Design review: a nanobody against the DUF2093 domain-containing protein from an Alphaproteobacteria bacterium

Target, the DUF2093 domain-containing protein: MDEMFREAKLYYNLASFDVISPGTYVICSVTGLRVLLQDLKYWNAERQEPYANPKAMLQRHTDLMEQD
Starting nanobody, numbered sequentially along the chain: QVQLVESGGGLVQAGDSLRLSCAASGRTFSKHAMGWFRQALGKEREFVAVISSIVGITYYTDSVKGRFTISRDNAKNTVYLQMNSLKPEDTAVYYCARPRRFAPLNNTSESAYEYWGQGTQVTVSS

In silico complex, binder last:
Amino acid sequence: MDEMFREAKLYYNLASFDVISPGTYVICSVTGLRVLLQDLKYWNAERQEPYANPKAMLQRHTDLMEQD
Amino acid sequence: QVQLVESGGGLVQAGDSLRLSCAASGRTFSKHAMGWFRQALGKEREFVAVISSIVGITYYTDSVKGRFTISRDNAKNTVYLQMNSLKPEDTAVYYCARPRRFAPLNNTSESAYEYWGQGTQVTVSS
């Protein structure tokens, strides 16, 4: 029986994350893709944003550098 | 504001290729993702493809994967849709569109897109 098909709520530190509300995945802010917590390796702690992969992280970074 | 103008549509036979272009006005083209939608007669407008700004992350609707390629040239303020192996079901008016900044790329809803072109007709005969 599938016990965990819910979005987790995490708090992101620079090198780790803490679980605020239990779940199995987060949603990449750039792509909208689900990222299983076990696969989650990329995030921005300042913005509290998870990313699916390095390209998504880079895309958000470049978007923010060109803002205004 | 932004104006989007599509071109490159036409009448072709099944199996042919076409390349659509979308020229964008304004000075912020390189900061925004760009997408393509299409609308067949009597149907709702549907998402086709999107490409992110600098990094070029792409997302396609399933029915066009492997046949269509979205690309962009930021120096020319232009986004392209290369359409290969065209089928009669690809017949539609094709629209260039620009999503809200920071909308997730896989948000394929029309409501995620704030600017639209006038459309270009693509007709694929069998």
């Amino acid at each position: 029986m599938d016990e965990m098909f819910r979005e987790a709520k995490l708090y992101y530190n620079l090198a780790s994350f803490d679980v605020i509300s239990p779940g199995t995945y987060v949603i990449c802010s750039v792509t909208g893709l689900r990222v299983l917590l076990q696969d989650l390796k990329y995030w921005n702690a300042e913005r509290q944003e998870p990313y699916a992969n390095p390209k998504a992280m880079l895309q958000r970074h470049t978007d923010l550098m060109e803002q205004d | 504001q932004v104006q989007l103008v599509e071109s490159g549509g036409g009448l072709v036979q099944a199996g042919d290729s076409l390349r659509l272009s979308c020229a964008a006005s304004g000075r912020t083209f390189s900061k925004h993702a760009m997408g393509w939608f299409r609308q067949a007669l009597g149907k709702e407008r549907e998402f086709v493809a999107v490409i992110s700004s600098i990094v070029g992350i792409t997302y396609y609707t399933d029915s066009v994967k492997g046949r269509f390629t979205i690309s962009r040239d930021n120096a020319k303020n232009t986004v392209y849709l290369q359409m290969n192996s065209l089928k009669p079901e690809d017949t539609a008016v094709y629209y260039c569109a620009r999503p809200r900044r920071f909308a997730p790329l896989n948000n394929t809803s029309e409501s995620a897109y704030e600017y639209w072109g006038q459309g270009t007709q693509v007709t694929v005969s069998s």
The structures described here were modelled, and whether each change helped, hurt or made no difference to binding was likewise computed, not measured.

The first variant combined two mutations, Ser53 to Gly in CDR2 and Phe102 to Tyr in CDR3. Ser53 had hydrogen-bonded to the target's Gln59 and Asp63, while Phe102 had packed against its Arg60 and Asp63. Binding of the target by this binder after Ser53 to Gly and Phe102 to Tyr was predicted to improve greatly, and both mutations were carried into the template. Gly53 kept only slight contact with Gln59. Tyr102 packed against Arg60 and Leu64, and nearby Ile54 and Leu105 gained packing on Thr62 and on Val30 and Thr31. Better packing may have outweighed the lost serine hydrogen bonds, though the pair does not show which mutation mattered.

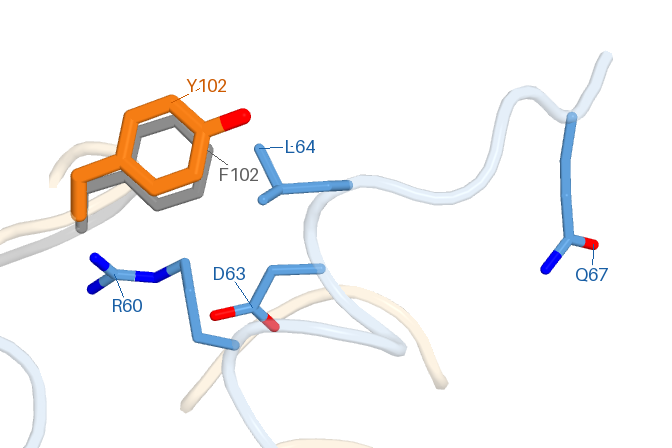
Phe102 to Tyr, with the old side chain in gray, the new one in orange and target residues Arg60, Asp63, Leu64 and Gln67 in blue. The close-ups each come from a single predicted structure, whose polar contacts are dashed; the discussion ignores those that don't recur across predictions.

The next variant carried Lys31 to Val in CDR1 and Pro104 to Gly in CDR3. In the template, the Lys31 side chain hydrogen-bonded to the backbone of the target's Met65 and packed on Gln67; Pro104 lightly touched the stretch from Ser29 to Gly32. Here is the computed call for Lys31 to Val with Pro104 to Gly: binding was sharply down, and the template stood. The model gave no trustworthy placement for the new residues, so their contacts cannot be read. One likely cost is that valine's side chain cannot form lysine's hydrogen bond.

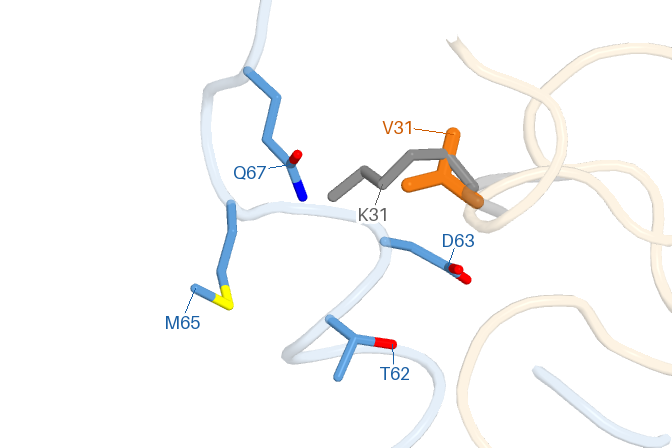
Lys31 to Val, laid onto the earlier design's pose, with target residues Thr62, Asp63, Met65 and Gln67.

Two CDR2 mutations came next, Ser52 to Lys and Ile54 to Gln. Ser52 had hydrogen-bonded to and packed on the target's Gln59, and Ile54 had packed on Thr62. The Ser52 to Lys, Ile54 to Gln variant of this binder was predicted to be a much weaker binder than the template, which was kept. Neither new side chain could be placed reliably. Lysine is much longer than serine and charged, so it may not have fitted the small space beside Gln59.

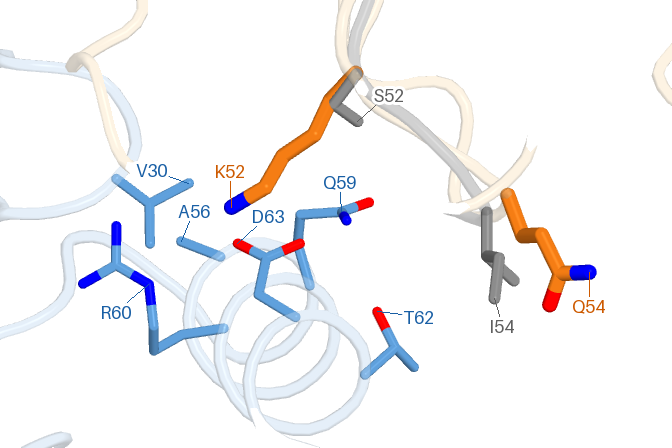
Ser52 to Lys and Ile54 to Gln, laid onto the earlier design's pose, with target residues Val30, Ala56, Gln59, Arg60, Thr62 and Asp63.

Gly53 to Ser was then paired with Ala103 to Met in CDR3. Gly53 had only slight contact with the target's Gln59, and Ala103 only slight contact with its Val30. Gly53 to Ser with Ala103 to Met weakened binding to the target, by prediction, and the template was retained. Ser53 hydrogen-bonded to Gln59, but Met103 touched Val30 no more firmly than alanine had, and Leu105 lost its packing on Thr31. That loss may have contributed; the extra hydrogen bond evidently did not compensate in the prediction.

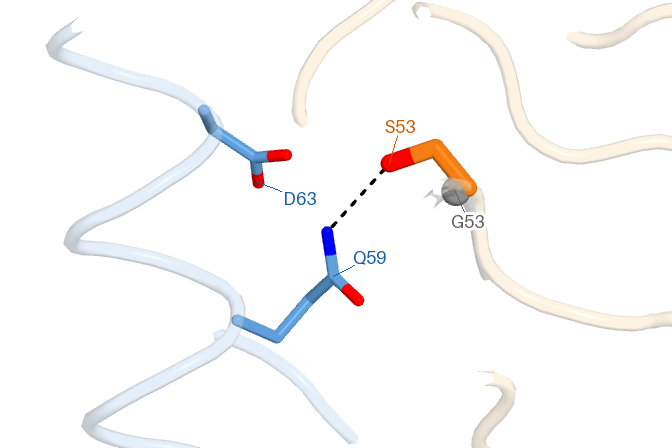
Gly53 to Ser, with target residues Gln59 and Asp63.

The following variant joined Lys31 to Met with Asn106 to Gln in CDR3. Lys31 made the same contacts with Met65 and Gln67 as before. Asn106 paired backbone to backbone with the target's Thr31, while its side chain hydrogen-bonded to the backbone of Gly32 and packed there. Binding strength for the Lys31 to Met, Asn106 to Gln variant seemed, by computation, far lower than for the template, which did not change. No dependable pose emerged for either residue. Glutamine keeps asparagine's amide but is longer, which may have upset the close fit at Gly32.

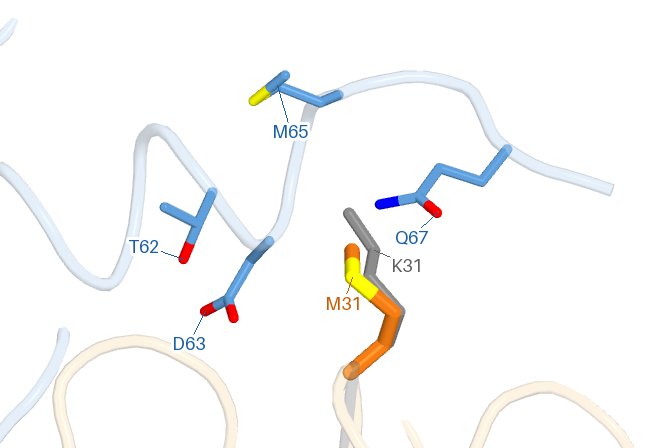
Lys31 to Met, laid onto the earlier design's pose, with target residues Thr62, Asp63, Met65 and Gln67.

Ser52 to Gln and Tyr102 to Asp were tried together. Ser52 was bonded to and packed on the target's Gln59, and Tyr102 packed against Arg60 and Leu64. Binding of the target by this binder after Ser52 to Gln and Tyr102 to Asp was predicted to deteriorate badly, so the template stayed put. The new contacts could not be modelled with confidence. Aspartate is small, charged and not aromatic, and probably could not replace tyrosine's packing on Leu64.

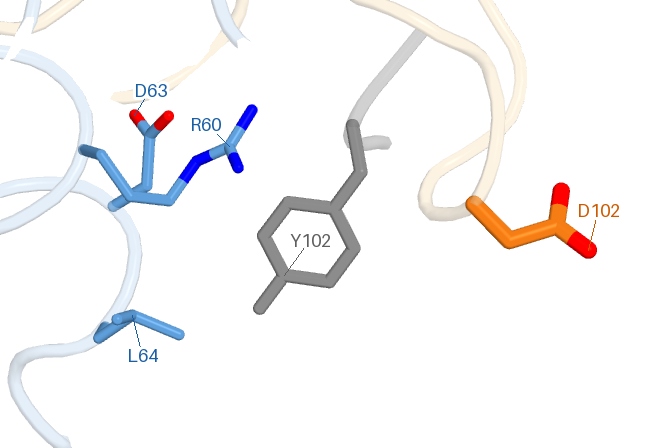
Tyr102 to Asp, laid onto the earlier design's pose, with target residues Arg60, Asp63 and Leu64.

Two neighbors in CDR3 changed next, Pro104 to Leu and Leu105 to Pro. Pro104 brushed the target's Ser29 to Gly32, while Leu105 paired backbone to backbone with Val30 and packed on Val30 and Thr31. Here is the computed call for Pro104 to Leu with Leu105 to Pro: binding was down by a wide margin, and neither mutation was kept. The model did not settle on a position for this stretch. Proline has no backbone N-H to offer, which may have put the pairing with Val30 at risk.

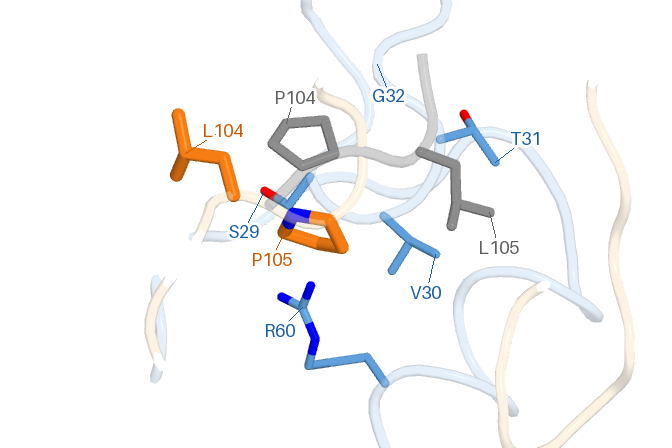
Pro104 to Leu and Leu105 to Pro, laid onto the earlier design's pose, with target residues Ser29, Val30, Thr31, Gly32 and Arg60.

Ser52 to Thr and Ile57 to Val made up another CDR2 variant. Ser52 held Gln59 as described, and Ile57 packed on the target's Lys55 and Gln59. The Ser52 to Thr, Ile57 to Val variant of this binder was predicted to be a far weaker binder than the template, which remained in place. The modelled contacts were too uncertain to interpret. Both substitutions are conservative, but valine is shorter than isoleucine and may have packed less fully.

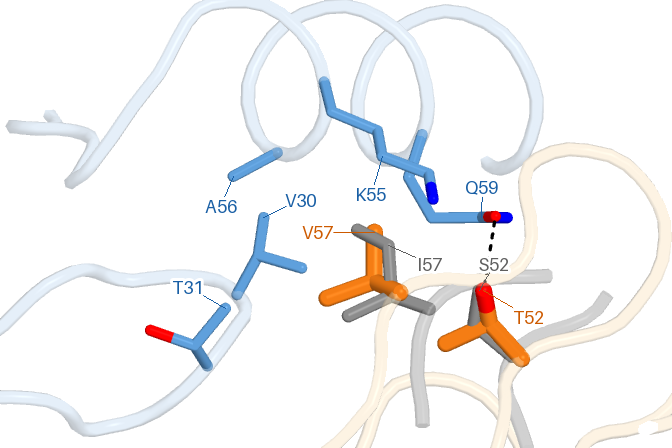
Ser52 to Thr and Ile57 to Val, with target residues Val30, Thr31, Lys55, Ala56 and Gln59.

The next pair was Arg27 to His in CDR1 and Tyr102 to Phe, the latter restoring the original residue. Arg27 had grazed the target's Asp68, and Tyr102 had packed on Arg60 and Leu64. Arg27 to His with Tyr102 to Phe strengthened binding to the target, by prediction, and both entered the template. His27 made no steady contact, Phe102 preserved the packing on Arg60 and Leu64, and Leu105 lost its packing on Thr31. The contacts do not explain the gain, though they suggest that tyrosine's hydroxyl was not needed for the packing.

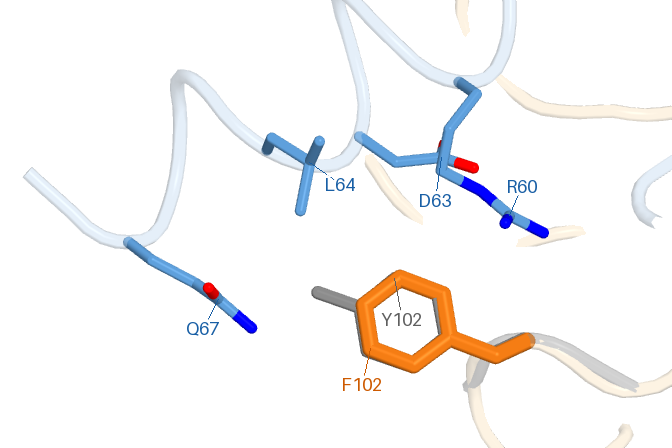
Tyr102 to Phe, with target residues Arg60, Asp63, Leu64 and Gln67.

Gly56 to Ser in CDR2 was combined with Pro104 to Gly. Gly56 had slight contact with the target's Gln59, and Pro104 still skimmed Ser29 to Gly32. Binding strength for the Gly56 to Ser, Pro104 to Gly variant seemed, by computation, much lower than for the template, which was unaltered. Neither residue had a reliable modelled position. Glycine is far more flexible than proline, so the CDR3 loop may have lost some of its shape.

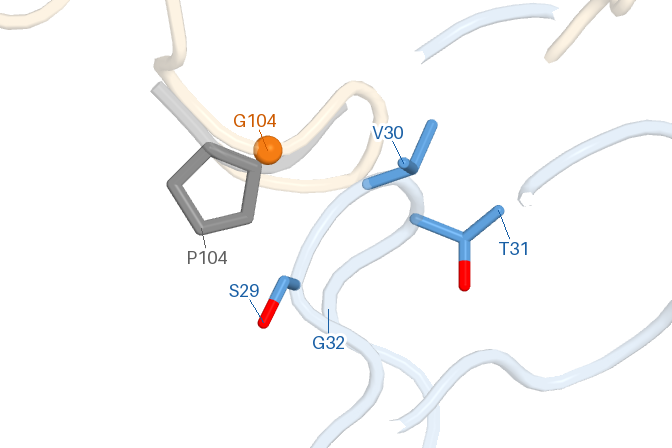
Pro104 to Gly, with target residues Ser29, Val30, Thr31 and Gly32.

Ser52 to Thr returned, this time with Ile54 to Asn. Ser52 was again bonded to and packed on the target's Gln59, and Ile54 packed on Thr62. Binding of the target by this binder after Ser52 to Thr and Ile54 to Asn was predicted to deteriorate greatly, and the template was kept. Here the contacts were readable: Thr52 retained both of serine's interactions, whereas Asn54 only grazed Gln59 and Leu105 no longer packed on Val30. Losing isoleucine's greasy packing on Thr62 is a plausible cause.

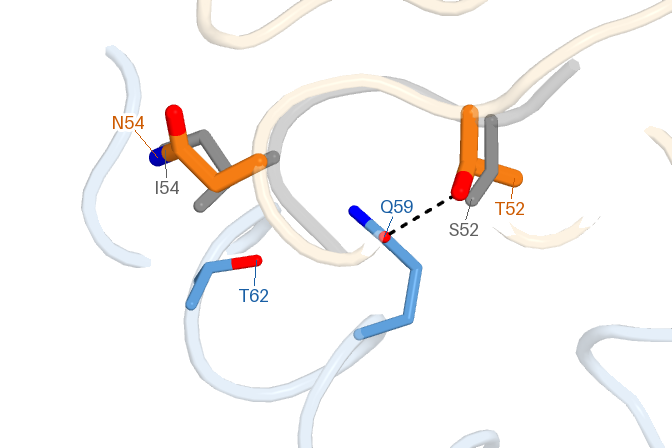
Ser52 to Thr and Ile54 to Asn, with target residues Gln59 and Thr62.

Arg101 to Tyr and Leu105 to Asn altered CDR3. The Arg101 side chain hydrogen-bonded to the backbone of the target's Asp63, and also packed on Glu66 and formed a salt bridge with it. Leu105 paired with Val30 through its backbone and packed on it. Here is the computed call for Arg101 to Tyr with Leu105 to Asn: binding was down heavily, leaving the template as it was. No firm placement was obtained. Tyrosine lacks the positive charge that arginine set against Glu66, a likely part of the loss.

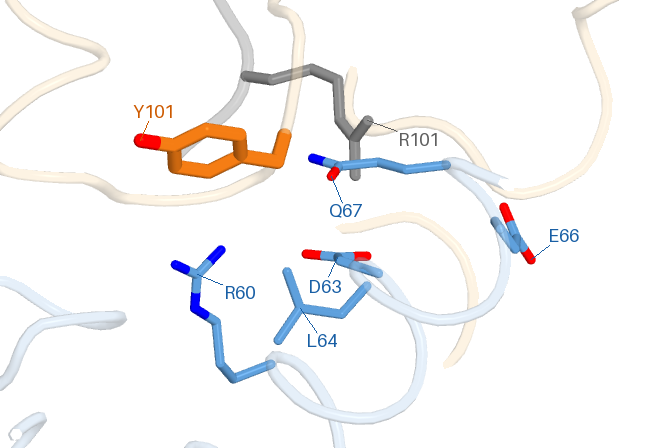
Arg101 to Tyr, with target residues Arg60, Asp63, Leu64, Glu66 and Gln67.

Phe102 to Leu was joined by Pro104 to Ile. Phe102 packed on the target's Arg60 and Leu64, and Pro104 made its usual light contacts with Ser29 to Gly32. The Phe102 to Leu, Pro104 to Ile variant of this binder was predicted to be a markedly weaker binder than the template, so neither mutation was adopted. Its new contacts could not be resolved. Leucine is hydrophobic but has no aromatic ring, which may matter beside Arg60.

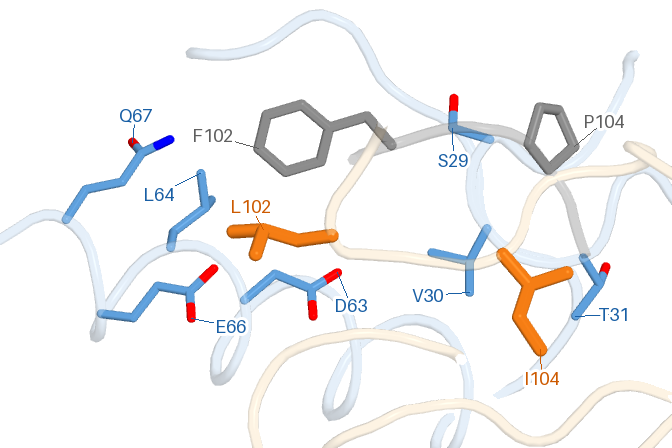
Phe102 to Leu and Pro104 to Ile, laid onto the earlier design's pose, with target residues Ser29, Val30, Thr31, Asp63, Leu64, Glu66 and Gln67.

Val55 to Thr and Gly56 to Arg followed in CDR2. Val55 packed on the target's Lys55, Leu58 and Gln59, with a hydrogen bond from its backbone to Gln59; Gly56 only skimmed Gln59. Val55 to Thr with Gly56 to Arg greatly weakened binding to the target, by prediction, and the template held. Thr55 kept valine's contacts and added hydrogen bonds to Lys55 and Gln59, Arg56 lightly touched Lys55 and Gln59, and Ile57 lost its packing on Gln59. Arginine beside the target's lysine puts like charges together, which may have hurt.

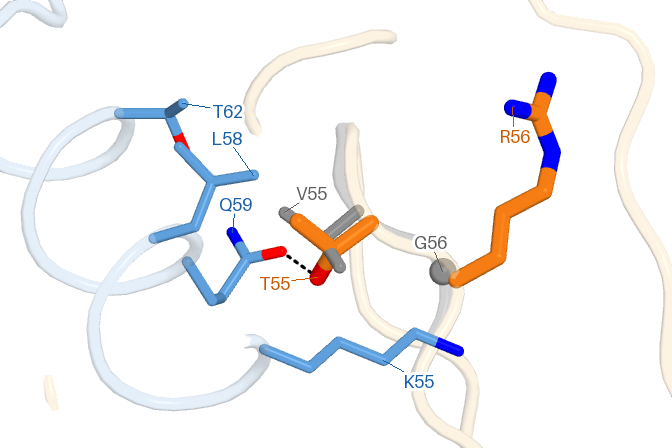
Val55 to Thr and Gly56 to Arg, with target residues Lys55, Leu58, Gln59 and Thr62.

Ser52 to Gly was tested with Phe102 to Tyr. Ser52 still engaged the target's Gln59, and Phe102 still packed on Arg60 and Leu64. Binding strength for the Ser52 to Gly, Phe102 to Tyr variant seemed, by computation, far lower than for the template, which was left alone. The modelled contacts were not dependable. Glycine has no side chain with which to hydrogen-bond to Gln59, a probable cost, although the pair does not separate the two effects.

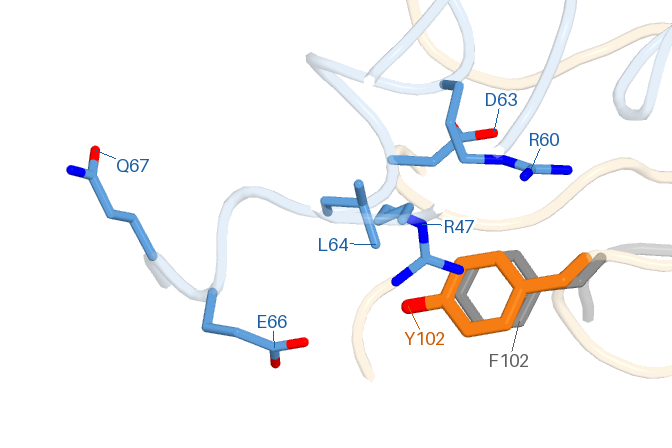
Phe102 to Tyr, with target residues Arg60, Asp63, Leu64, Glu66 and Gln67 and binder residue Arg47.

Gly53 to Ser and Ala103 to Met were retried on the updated template. Gly53 and Ala103 again had only slight contacts, with the target's Gln59 and Val30 respectively. Binding of the target by this binder after Gly53 to Ser and Ala103 to Met was predicted to deteriorate, and the template did not move. Ser53 hydrogen-bonded to Gln59 and Asp63, Met103 still merely grazed Val30, and Lys31 gained a hydrogen bond to the backbone of Glu66. The contacts increased, so they do not explain the drop.

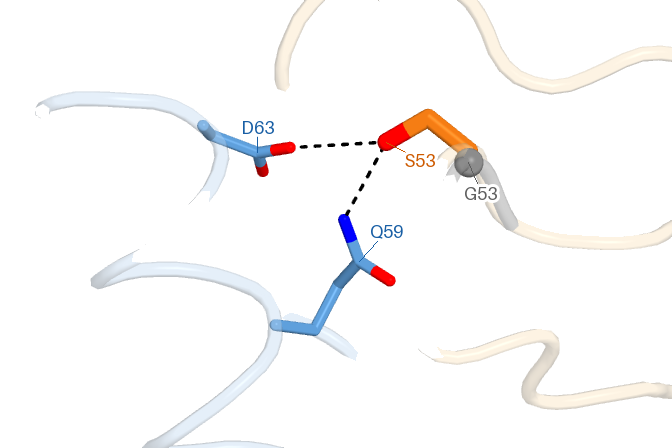
Gly53 to Ser, with target residues Gln59 and Asp63.

Another variant put Ile54 to Ser in CDR2 alongside Asn106 to Gly in CDR3. Ile54 packed on the target's Thr62. Asn106 paired with Thr31 through its backbone, while its side chain bonded to the backbone of Gly32 and packed there. Here is the computed call for Ile54 to Ser with Asn106 to Gly: binding was far down, and the template was not replaced. Ser54 kept some packing on Thr62 and gained a hydrogen bond to Gln59. Gly106 kept the backbone pairing but lost both contacts with Gly32, and Leu105 lost its packing on Val30. The missing asparagine side chain probably contributed.

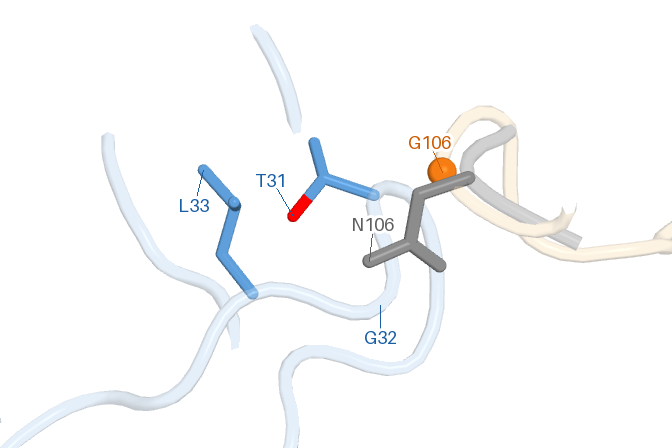
Asn106 to Gly, with target residues Thr31, Gly32 and Leu33.

The best design overall was therefore the template formed by Arg27 to His with Tyr102 to Phe. It differs from the starting nanobody by Arg27 to His and Ser53 to Gly, since residue 102 ended as the original phenylalanine. It was predicted to bind far better than the start, with moderate confidence in its modelled interface.
Best design: QVQLVESGGGLVQAGDSLRLSCAASGHTFSKHAMGWFRQALGKEREFVAVISGIVGITYYTDSVKGRFTISRDNAKNTVYLQMNSLKPEDTAVYYCARPRRFAPLNNTSESAYEYWGQGTQVTVSS

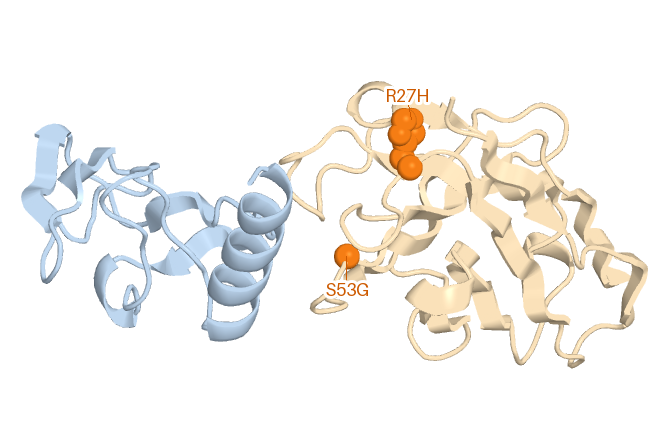
The whole final complex, with the target in pale blue, the binder in pale orange and the side chains that differ from the start as orange spheres.

For this target, the predictions favor a CDR2 that lies closely against the helical residues Lys55, Leu58, Gln59 and Thr62. Position 52 is best left as serine, bonded to Gln59: lysine, glutamine, threonine and glycine all accompanied large predicted losses, though always with a second mutation. Position 54 favors isoleucine over the polar glutamine, asparagine and serine, and valine at 55 and isoleucine at 57 are also worth keeping. Glycine is favored at 53, since serine there, tested only with methionine at 103, came out worse twice despite added hydrogen bonds.

In CDR3, the predictions favor arginine at 101 to meet the negative charge of Glu66, and an aromatic residue at 102 to pack on Arg60 and Leu64. Phenylalanine and tyrosine both appeared in improved designs; aspartate and leucine appeared only in poor ones. Leucine at 105 and asparagine at 106 should stay, to pair with Val30 and Thr31 and to reach Gly32. Proline at 104 looks valuable despite its light contacts, as glycine, leucine and isoleucine all coincided with large losses. In CDR1, lysine at 31 is safer than valine or methionine, while histidine at 27 is acceptable. Because every variant changed two residues, these preferences are firmest where several substitutions at one position agreed, and weakest at 55, 57 and 101, each tried only once.